Reading a minibinder interface, substitution by substitution

The starting design is a 68-residue helical minibinder that rests its second and third helices against a mostly helical patch of an HNH nuclease domain-containing protein from Nitrososphaerota.

Target sequence: MTKNLTDRMKGEFLDILIGRDEGYSCWYCHKPFSLSQSKEEGHLYDHLNNNRSDNRIDNLVLCCRRCNNTKPTDFDMQILASEKLRDNEKRHYMREKTNSKSPRQDSEVQISKENYQICYRYVLKNVDAFGEIDFKETVNSVVYQCRQNNNTGSPQSVYNYLKVICSMESPYEIVKDKVKIIRRKQVK

Starting binder: MLTFEEAEEQAERAAEELIERGKLSRNDIDAALQKFEAFVQQNGDFSEDELARIGIVFLRRVARARRR

The two are predicted to dock like this:
């Protein structure tokens, strides 16, 4: 008898996966998910070892519909999944020596998705309009807006969202000179 | 209610009101935009992408004023 990944487990795991894998994006192709109802833009849970009864968080990544459909027949993706599982198991073993995990409720997962989107939309709008935005001011503004929207949000969570939004494959970058700023990457 | 084009016009008007008050700190801009976006959501049926585009109109108008 298989144990399916329940909606409760999906909810409890989402923020952990966002934090562990540094974003609300497909782990394979790095495309950010959106709050839209499109199947192509929503998130799925991929079982790294292809065993749908193995619902350990170490065996899960977020993925888009396209990558979820491609993975079963793509040898390179299977290798990446196997390596990810091994890496996750190593991190899990080390973390068990220092602390225990706390499960989260479904409402907390929905709040985390909403807070990430608040951060993403803030960066998108303000970089478009102003060109460059101050990193510390951005963290403060997004935290404030998250707290107004759902009484949640922390500087650490927003910092993690910004690291993903400004990742190597995204259109944005964090630049450090005298002050830390966020801007759109330049194409030369 | 509001069409997308009407919401864009309202965004420029809201930005101009903020500029006329002379309060262009980050906090002032954030608060005014949030208030405006709430107004737009109450008076139209816009997707998240459409709301972002309308918000950009507001912010671009403010940005032009700050560069002077």
């Amino acid at each position: 008898m298989t144990k399916n990944l329940t909606d409760r487990m999906k909810g409890e795991f989402l923020d952990i996966l966002i934090g562990r894998d540094e974003g609300y994006s497909c782990w394979y192709c790095h495309k950010p998910f959106s709050l839209s109802q499109s199947k192509e833009e929503g998130h799925l849970y991929d079982h790294l070892n292809n065993n749908r009864s193995d619902n350990r968080i170490d065996n899960l990544v977020l993925c888009c519909r396209r990558c979820n459909n491609t993975k079963p027949t793509d040898f390179d993706m299977q290798i990446l999944a196997s390596e990810k599982l091994r890496d996750n198991e190593k991190r899990h073993y080390m973390r068990e020596k220092t602390n225990s995990k706390s499960p989260r409720q479904d409402s907390e997962v929905q709040i985390s998705k909403e807070n990430y989107q608040i951060c993403y939309r803030y960066v998108l709008k303000n970089v478009d309009a102003f060109g460059e935005i101050d990193f510390k001011e951005t963290v403060n503004s997004v935290v404030y807006q998250c707290r107004q929207n759902n009484n949640t949000g922390s500087p650490q969570s927003v910092y993690n969202y910004l690291k993903v939004i400004c990742s190597m494959e995204s259109p944005y970058e964090i630049v450090k000179d005298k002050v830390k700023i966020i801007r759109r990457k330049q194409v030369k | 209610m509001l069409t997308f084009e009407e919401a864009e016009e309202q965004a420029e008007r809201a930005a101009e009101e903020l500029i006329e008050r002379g309060k262009l700190s980050r906090n002032d801009i954030d608060a005014a935009l949030q208030k405006f976006e709430a107004f737009v959501q109450q008076n139209g049926d816009f997707s998240e992408d459409e709301l972002a585009r309308i918000g950009i109109v507001f912010l671009r108008r403010v940005a032009r004023a700050r560069r002077r």

From binder helix 2, R26 hydrogen-bonds to target N126, D30 to Y122 and S141, and Q34 to Q148. Binder E37, E48 and R60 form salt bridges with target K125, R121 and D128, respectively. On helix 3, binder I56, L59 and A63 pack along the target stretch from K125 to F130.

All structures, and all verdicts on whether binding rises, falls or holds, come from computation rather than measurement. Each design adds binder substitutions to the template, the best design so far, and is compared with it. The starting design is the first template.

Problem 1. Binder K23 and Q41 have no lasting target contact, while I56 packs against target K125 and D128. What does K23→R/Q41→K/I56→A do?

Solution. Predicted binding is greatly reduced, and no reliable pose emerges. Alanine probably leaves a gap where isoleucine sat, though the other substitutions may contribute.

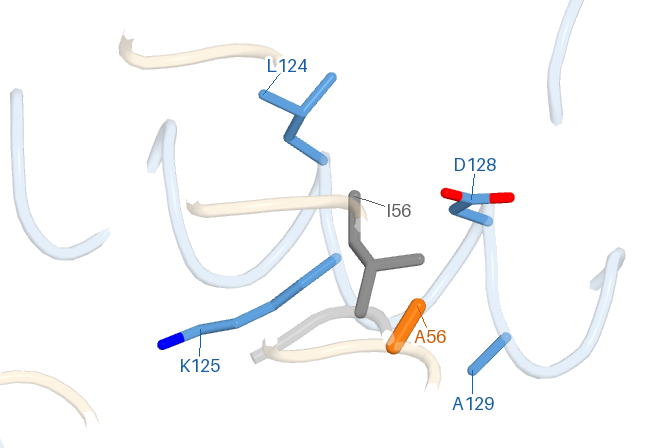
I56→A near target K125 and D128, with the old side chain gray, the new one orange and target residues blue. Only one of the repeated predictions is pictured each time, with dashes for its possible hydrogen bonds; the text follows the consensus of the predictions, so the two can differ.

Problem 2. Binder R26 hydrogen-bonds to target N126, E37 pairs with target K125, and A52 grazes target L124 and K125. How does R26→K/E37→Q/A52→G fare?

Solution. It ranks far lower, with its placement uncertain. Similar-looking residues can differ in useful ways: lysine has fewer hydrogen-bonding options than arginine, and glutamine lacks glutamate's charge. Glycine may also loosen the helix.

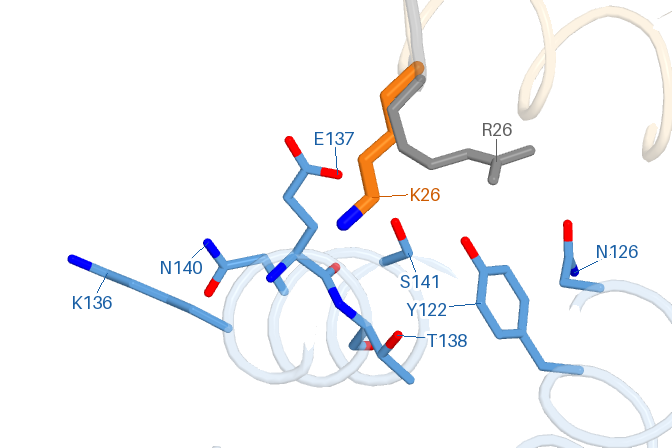
R26→K, overlaid on the template's pose, near target Y122, N126 and E137.

Problem 3. Binder Q34 contacts target Q145 and Q148, R60 pairs with target D128 and lies against A129, and R66 brushes target F130. What follows from Q34→I/R60→V/R66→K?

Solution. The set is computed to be strongly unfavorable. I34 packs against target Y144 and Q145, V60 still meets A129, and K66 still brushes F130. The hydrogen bond to Q148 and salt bridge to D128 are gone, and nonpolar contact apparently cannot compensate.

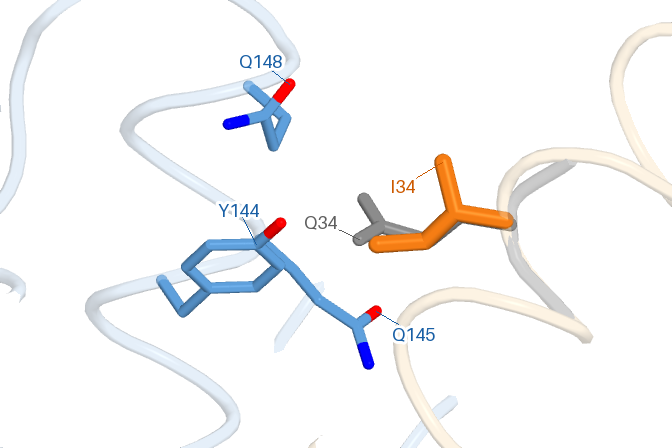
Q34→I beside target Y144, Q145 and Q148, with the old binder overlaid on the new pose.

Problem 4. Binder R26 bonds to target N126, D30 to target Y122 and S141, and E48 to target R121. What is the effect of R26→S/D30→M/E48→W?

Solution. It is predicted to be very harmful, and the binder finds no dependable pose. Serine is too short to stand in for arginine, and neither methionine nor tryptophan replaces a carboxylate. Any of these losses could be responsible.

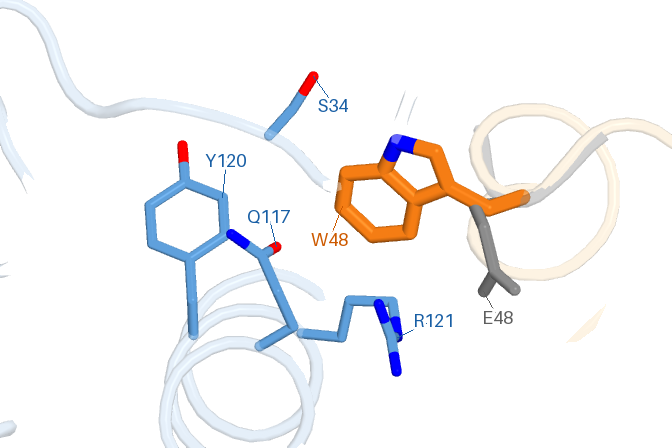
E48→W, overlaid on the template's pose, near target Y120 and R121.

Problem 5. Binder S25, in a loop, has no steady partner, Q34 contacts target Q145 and Q148, and G55 grazes target K125. How does S25→D/Q34→M/G55→S compare?

Solution. Predicted binding is improved, and this becomes the template. M34 lies against target Y144, Q145 and Q148, while binder R26 gains packing with target E137. D25 and S55 add no contacts, but might steady the fold: aspartate can cap a helix, and serine is less flexible than glycine. The credit cannot be divided.

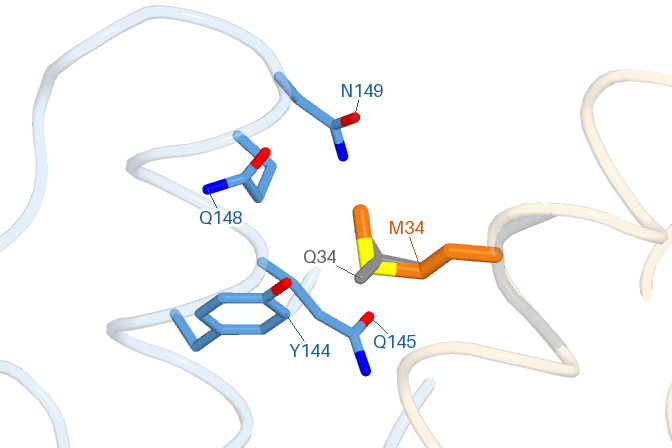
Q34→M beside target Y144, Q145 and Q148, with the old binder overlaid on the new pose.

Problem 6. Binder M34 packs against target Y144, Q145 and Q148, and S55 just reaches target K125. What happens with M34→Q/S55→G?

Solution. This design ranks lower. Q34 recovers its hydrogen bond to target Q148, but binder R26 loses contact with target Y122 and E137. Since D25 remains, it seems insufficient to explain the previous gain, which points to M34, S55 or both.

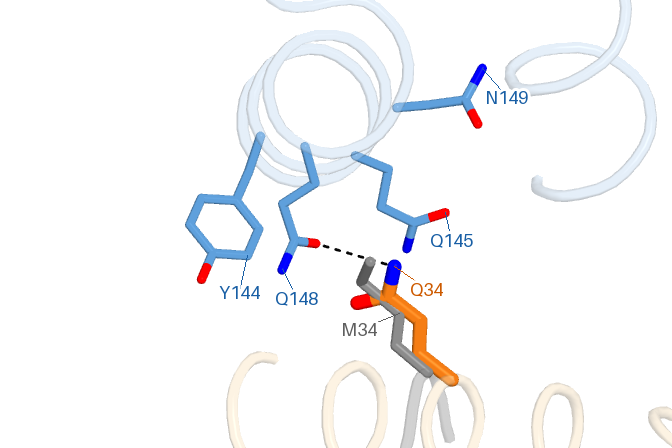
M34→Q near target Y144, Q145 and Q148.

Problem 7. Binder D25 makes no regular contact, whereas R26 hydrogen-bonds to target Y122 and N126 and rests on E137. What does D25→Y/R26→P bring?

Solution. Predicted binding is sharply reduced. Y25 finds no partner, and P26 retains only the packing against target E137. Proline cannot donate hydrogen bonds, a loss that probably outweighs a new salt bridge from binder D49 to target R121.

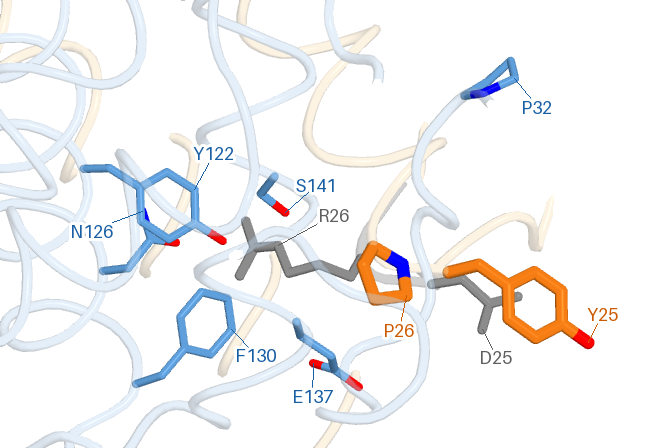
D25→Y/R26→P near target Y122, N126 and E137.

Problem 8. Binder E12, on helix 1, has no steady target contact, and A52 packs against target K125. How does E12→L/A52→D fare?

Solution. The pair is computed to be favorable and joins the template. D52 keeps the packing and adds a salt bridge to target R121. An acid beside two basic residues is a plausible explanation, although L12, still without a target partner, could help through the fold.

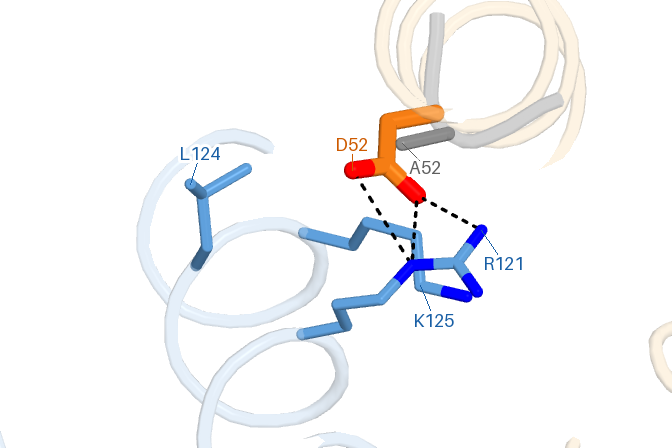
A52→D near target R121, L124 and K125.

Problem 9. Binder E48 now only grazes target R121, and L59 packs against target K125, N126 and F130. What is expected of E48→I/L59→I?

Solution. It ranks far lower, despite added contacts. I48 packs against target R121, I59 trades N126 for A129, and the end of binder helix 3 engages A129 and F130 more. However, binder I56 loses target D128. Removing an acid near R121 may be costly, or isoleucine's early branch may fit poorly, but the contacts give no clear answer.

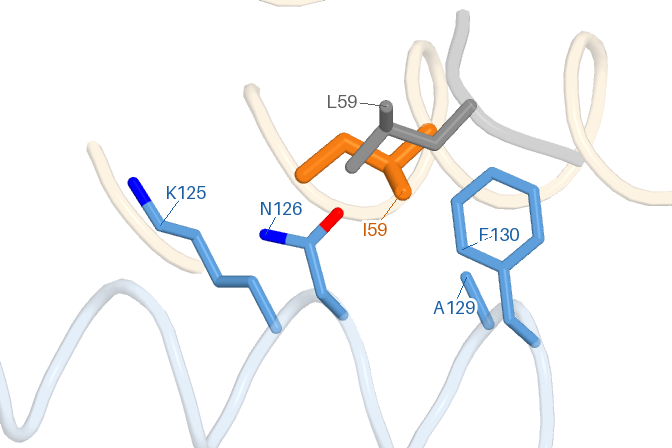
L59→I among target K125, N126, A129 and F130.

Problem 10. Binder E37 pairs with target K125, L51 brushes target R121, and L59 lies against target K125, N126 and F130. What does E37→F/L51→G/L59→F do?

Solution. These substitutions are predicted to be very harmful, leaving no trustworthy pose. F37 cannot form a salt bridge, G51 may weaken the helix, and F59 may be too bulky for leucine's place.

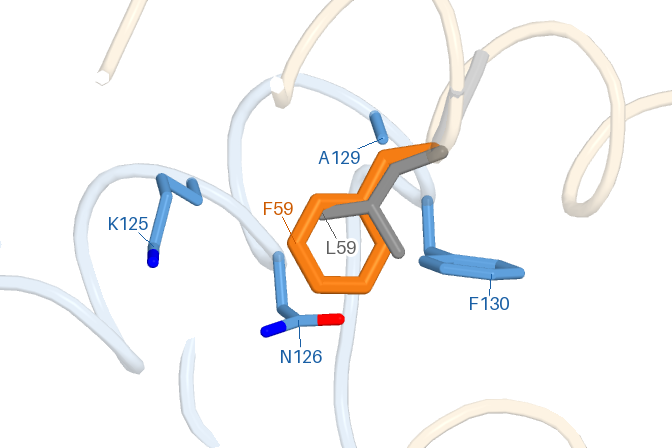
L59→F, overlaid on the template's pose, near target K125, N126 and F130.

Problem 11. Binder I56 packs against target K125 and D128, while R60 pairs with D128 and rests on A129. How does I56→Y/R60→Q compare?

Solution. Predicted binding is much reduced. Y56 hydrogen-bonds to the backbone of target D128 and packs against D128 and A129, but leaves K125. Q60 only skims A129. As in design 3, losing the salt bridge to D128 is a likely cost.

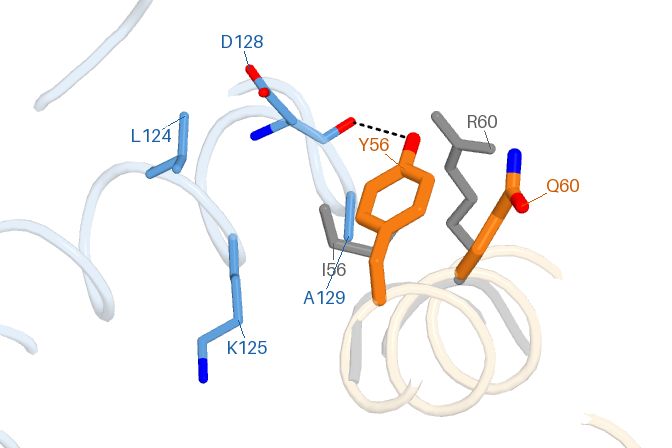
I56→Y/R60→Q near target K125, D128 and A129.

Problem 12. Binder R26 contacts target Y122, N126 and E137, and L51 lightly touches target R121. What comes of R26→G/L51→E?

Solution. The design ranks far lower. Binder E51 and E48 both form salt bridges with target R121, but G26 holds no contact. As in design 7, extra pairing at R121 does not appear to make up for losing binder R26.

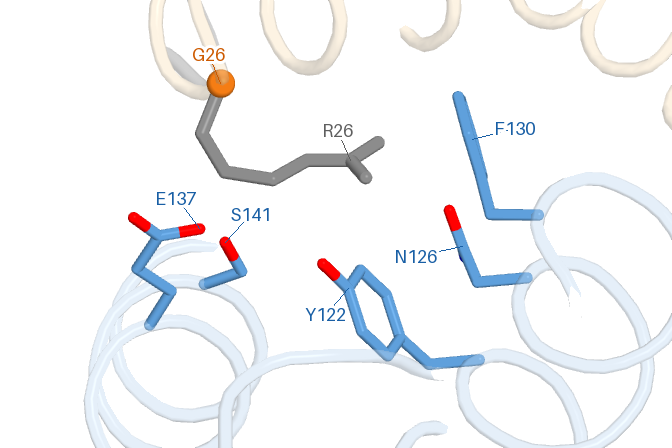
R26→G near target Y122, N126 and E137.

Problem 13. Binder E37 forms a salt bridge with target K125, and R66 grazes target F130. What is the effect of E37→M/R66→V?

Solution. It is computed to be strongly unfavorable. Neither new residue keeps a target contact, and binder I56 loses target D128. Because R66 hardly touched the target, the missing charge at position 37 is the likelier cause.

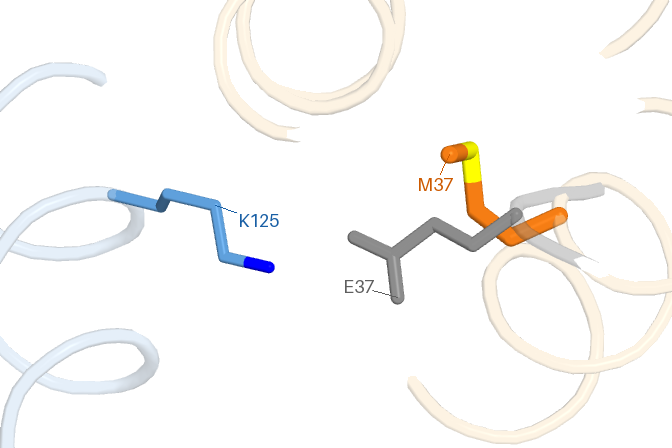
E37→M beside target K125.

Problem 14. Binder I56 and L59 together pack against target K125, N126, D128 and F130. How does I56→N/L59→E fare?

Solution. Predicted binding is heavily reduced, and the pose cannot be resolved with confidence. Although these target residues are mostly polar, their carbon-rich portions and the F130 ring probably need nonpolar cover, which asparagine and glutamate supply poorly.

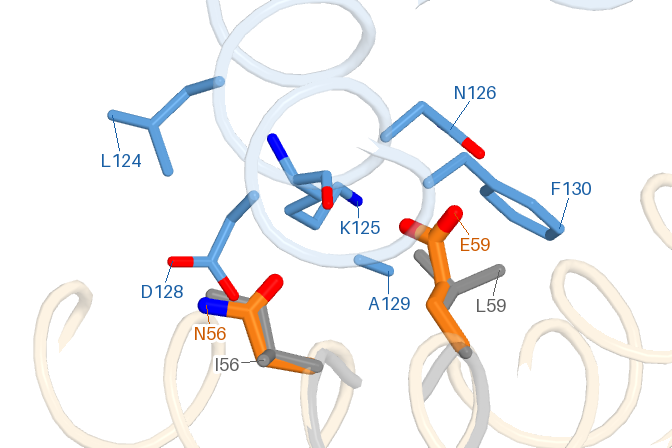
I56→N/L59→E, overlaid on the template's pose, near target K125, D128 and F130.

Problem 15. Binder N27 has no steady partner, and M34 packs against target Y144, Q145 and Q148. What does N27→P/M34→Q do?

Solution. The pair is predicted to be helpful and is carried into the template. Q34 hydrogen-bonds to target Q148, and binder E48 pairs with target R121. P27 makes no lasting contact but may stiffen the start of helix 2, where proline is often tolerated. M34→Q also appeared in the lower-ranked design 6, so its accompanying substitutions evidently matter.

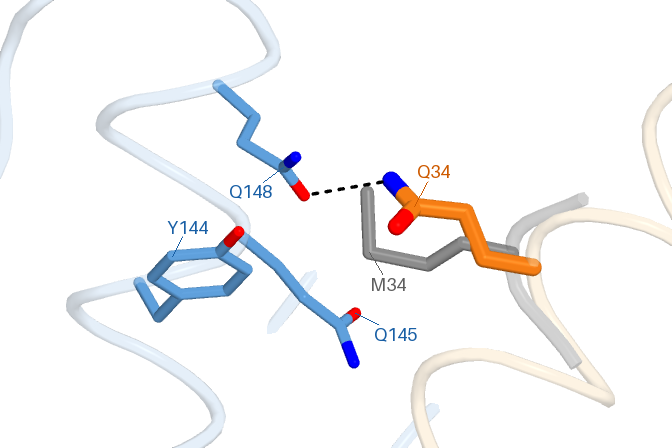
M34→Q beside target Y144, Q145 and Q148.

Problem 16. Binder E37 pairs with target K125, and D52 now forms salt bridges with both target R121 and K125. What follows from E37→R/D52→V?

Solution. It ranks far lower. R37 has no stable partner, and V52 keeps the packing without the salt bridges. The pose shifts, and binder Q34 loses its bond to target Q148. Removing two acids and adding a positive charge probably clashes with this basic patch.

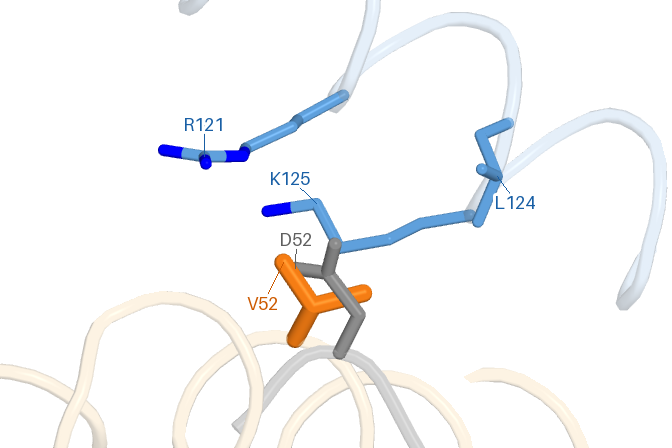
D52→V near target R121, L124 and K125.

Problem 17. Binder E37 pairs with target K125, while L59 packs against K125 and F130. How does E37→I/L59→Q compare?

Solution. The pair is computed to be strongly unfavorable, with no convincing pose. A charged contact becomes nonpolar and a nonpolar one becomes polar, so both positions may be mismatched.

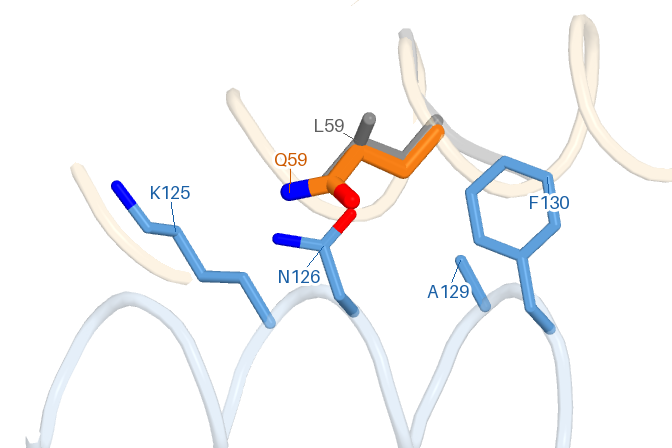
L59→Q, overlaid on the template's pose, near target K125 and F130.

The best design overall is design 15, which ranks far higher than the start and has a confidently predicted interface. It carries E12→L/S25→D/N27→P/A52→D/G55→S, with glutamine restored at position 34.

Final binder: MLTFEEAEEQALRAAEELIERGKLDRPDIDAALQKFEAFVQQNGDFSEDELDRISIVFLRRVARARRR

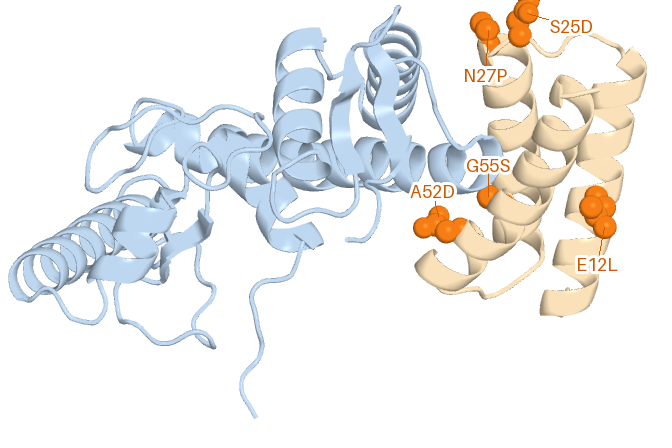
The final complex, with the target pale blue, the binder pale orange and side chains that differ from the start as orange spheres.

Because substitutions always came in groups, the preference at any one position is an inference. The predictions favor acids at binder positions 37, 48 and 52, facing target K125 and R121, and arginine at 60 to meet target D128. On helix 2, they favor R26 for hydrogen bonds to target Y122 and N126, and D30 for Y122 and S141. Position 34 can take glutamine or methionine against target Q148, depending on the rest of the design.

They also favor nonpolar cover from target K125 to F130, supplied by binder I56 and L59, with I29 and A63 also against F130. The changes to avoid are removing or reversing the paired charges, replacing R26, and making positions 56 and 59 polar or different in shape. Additional contacts elsewhere do not rescue the designs that make those changes.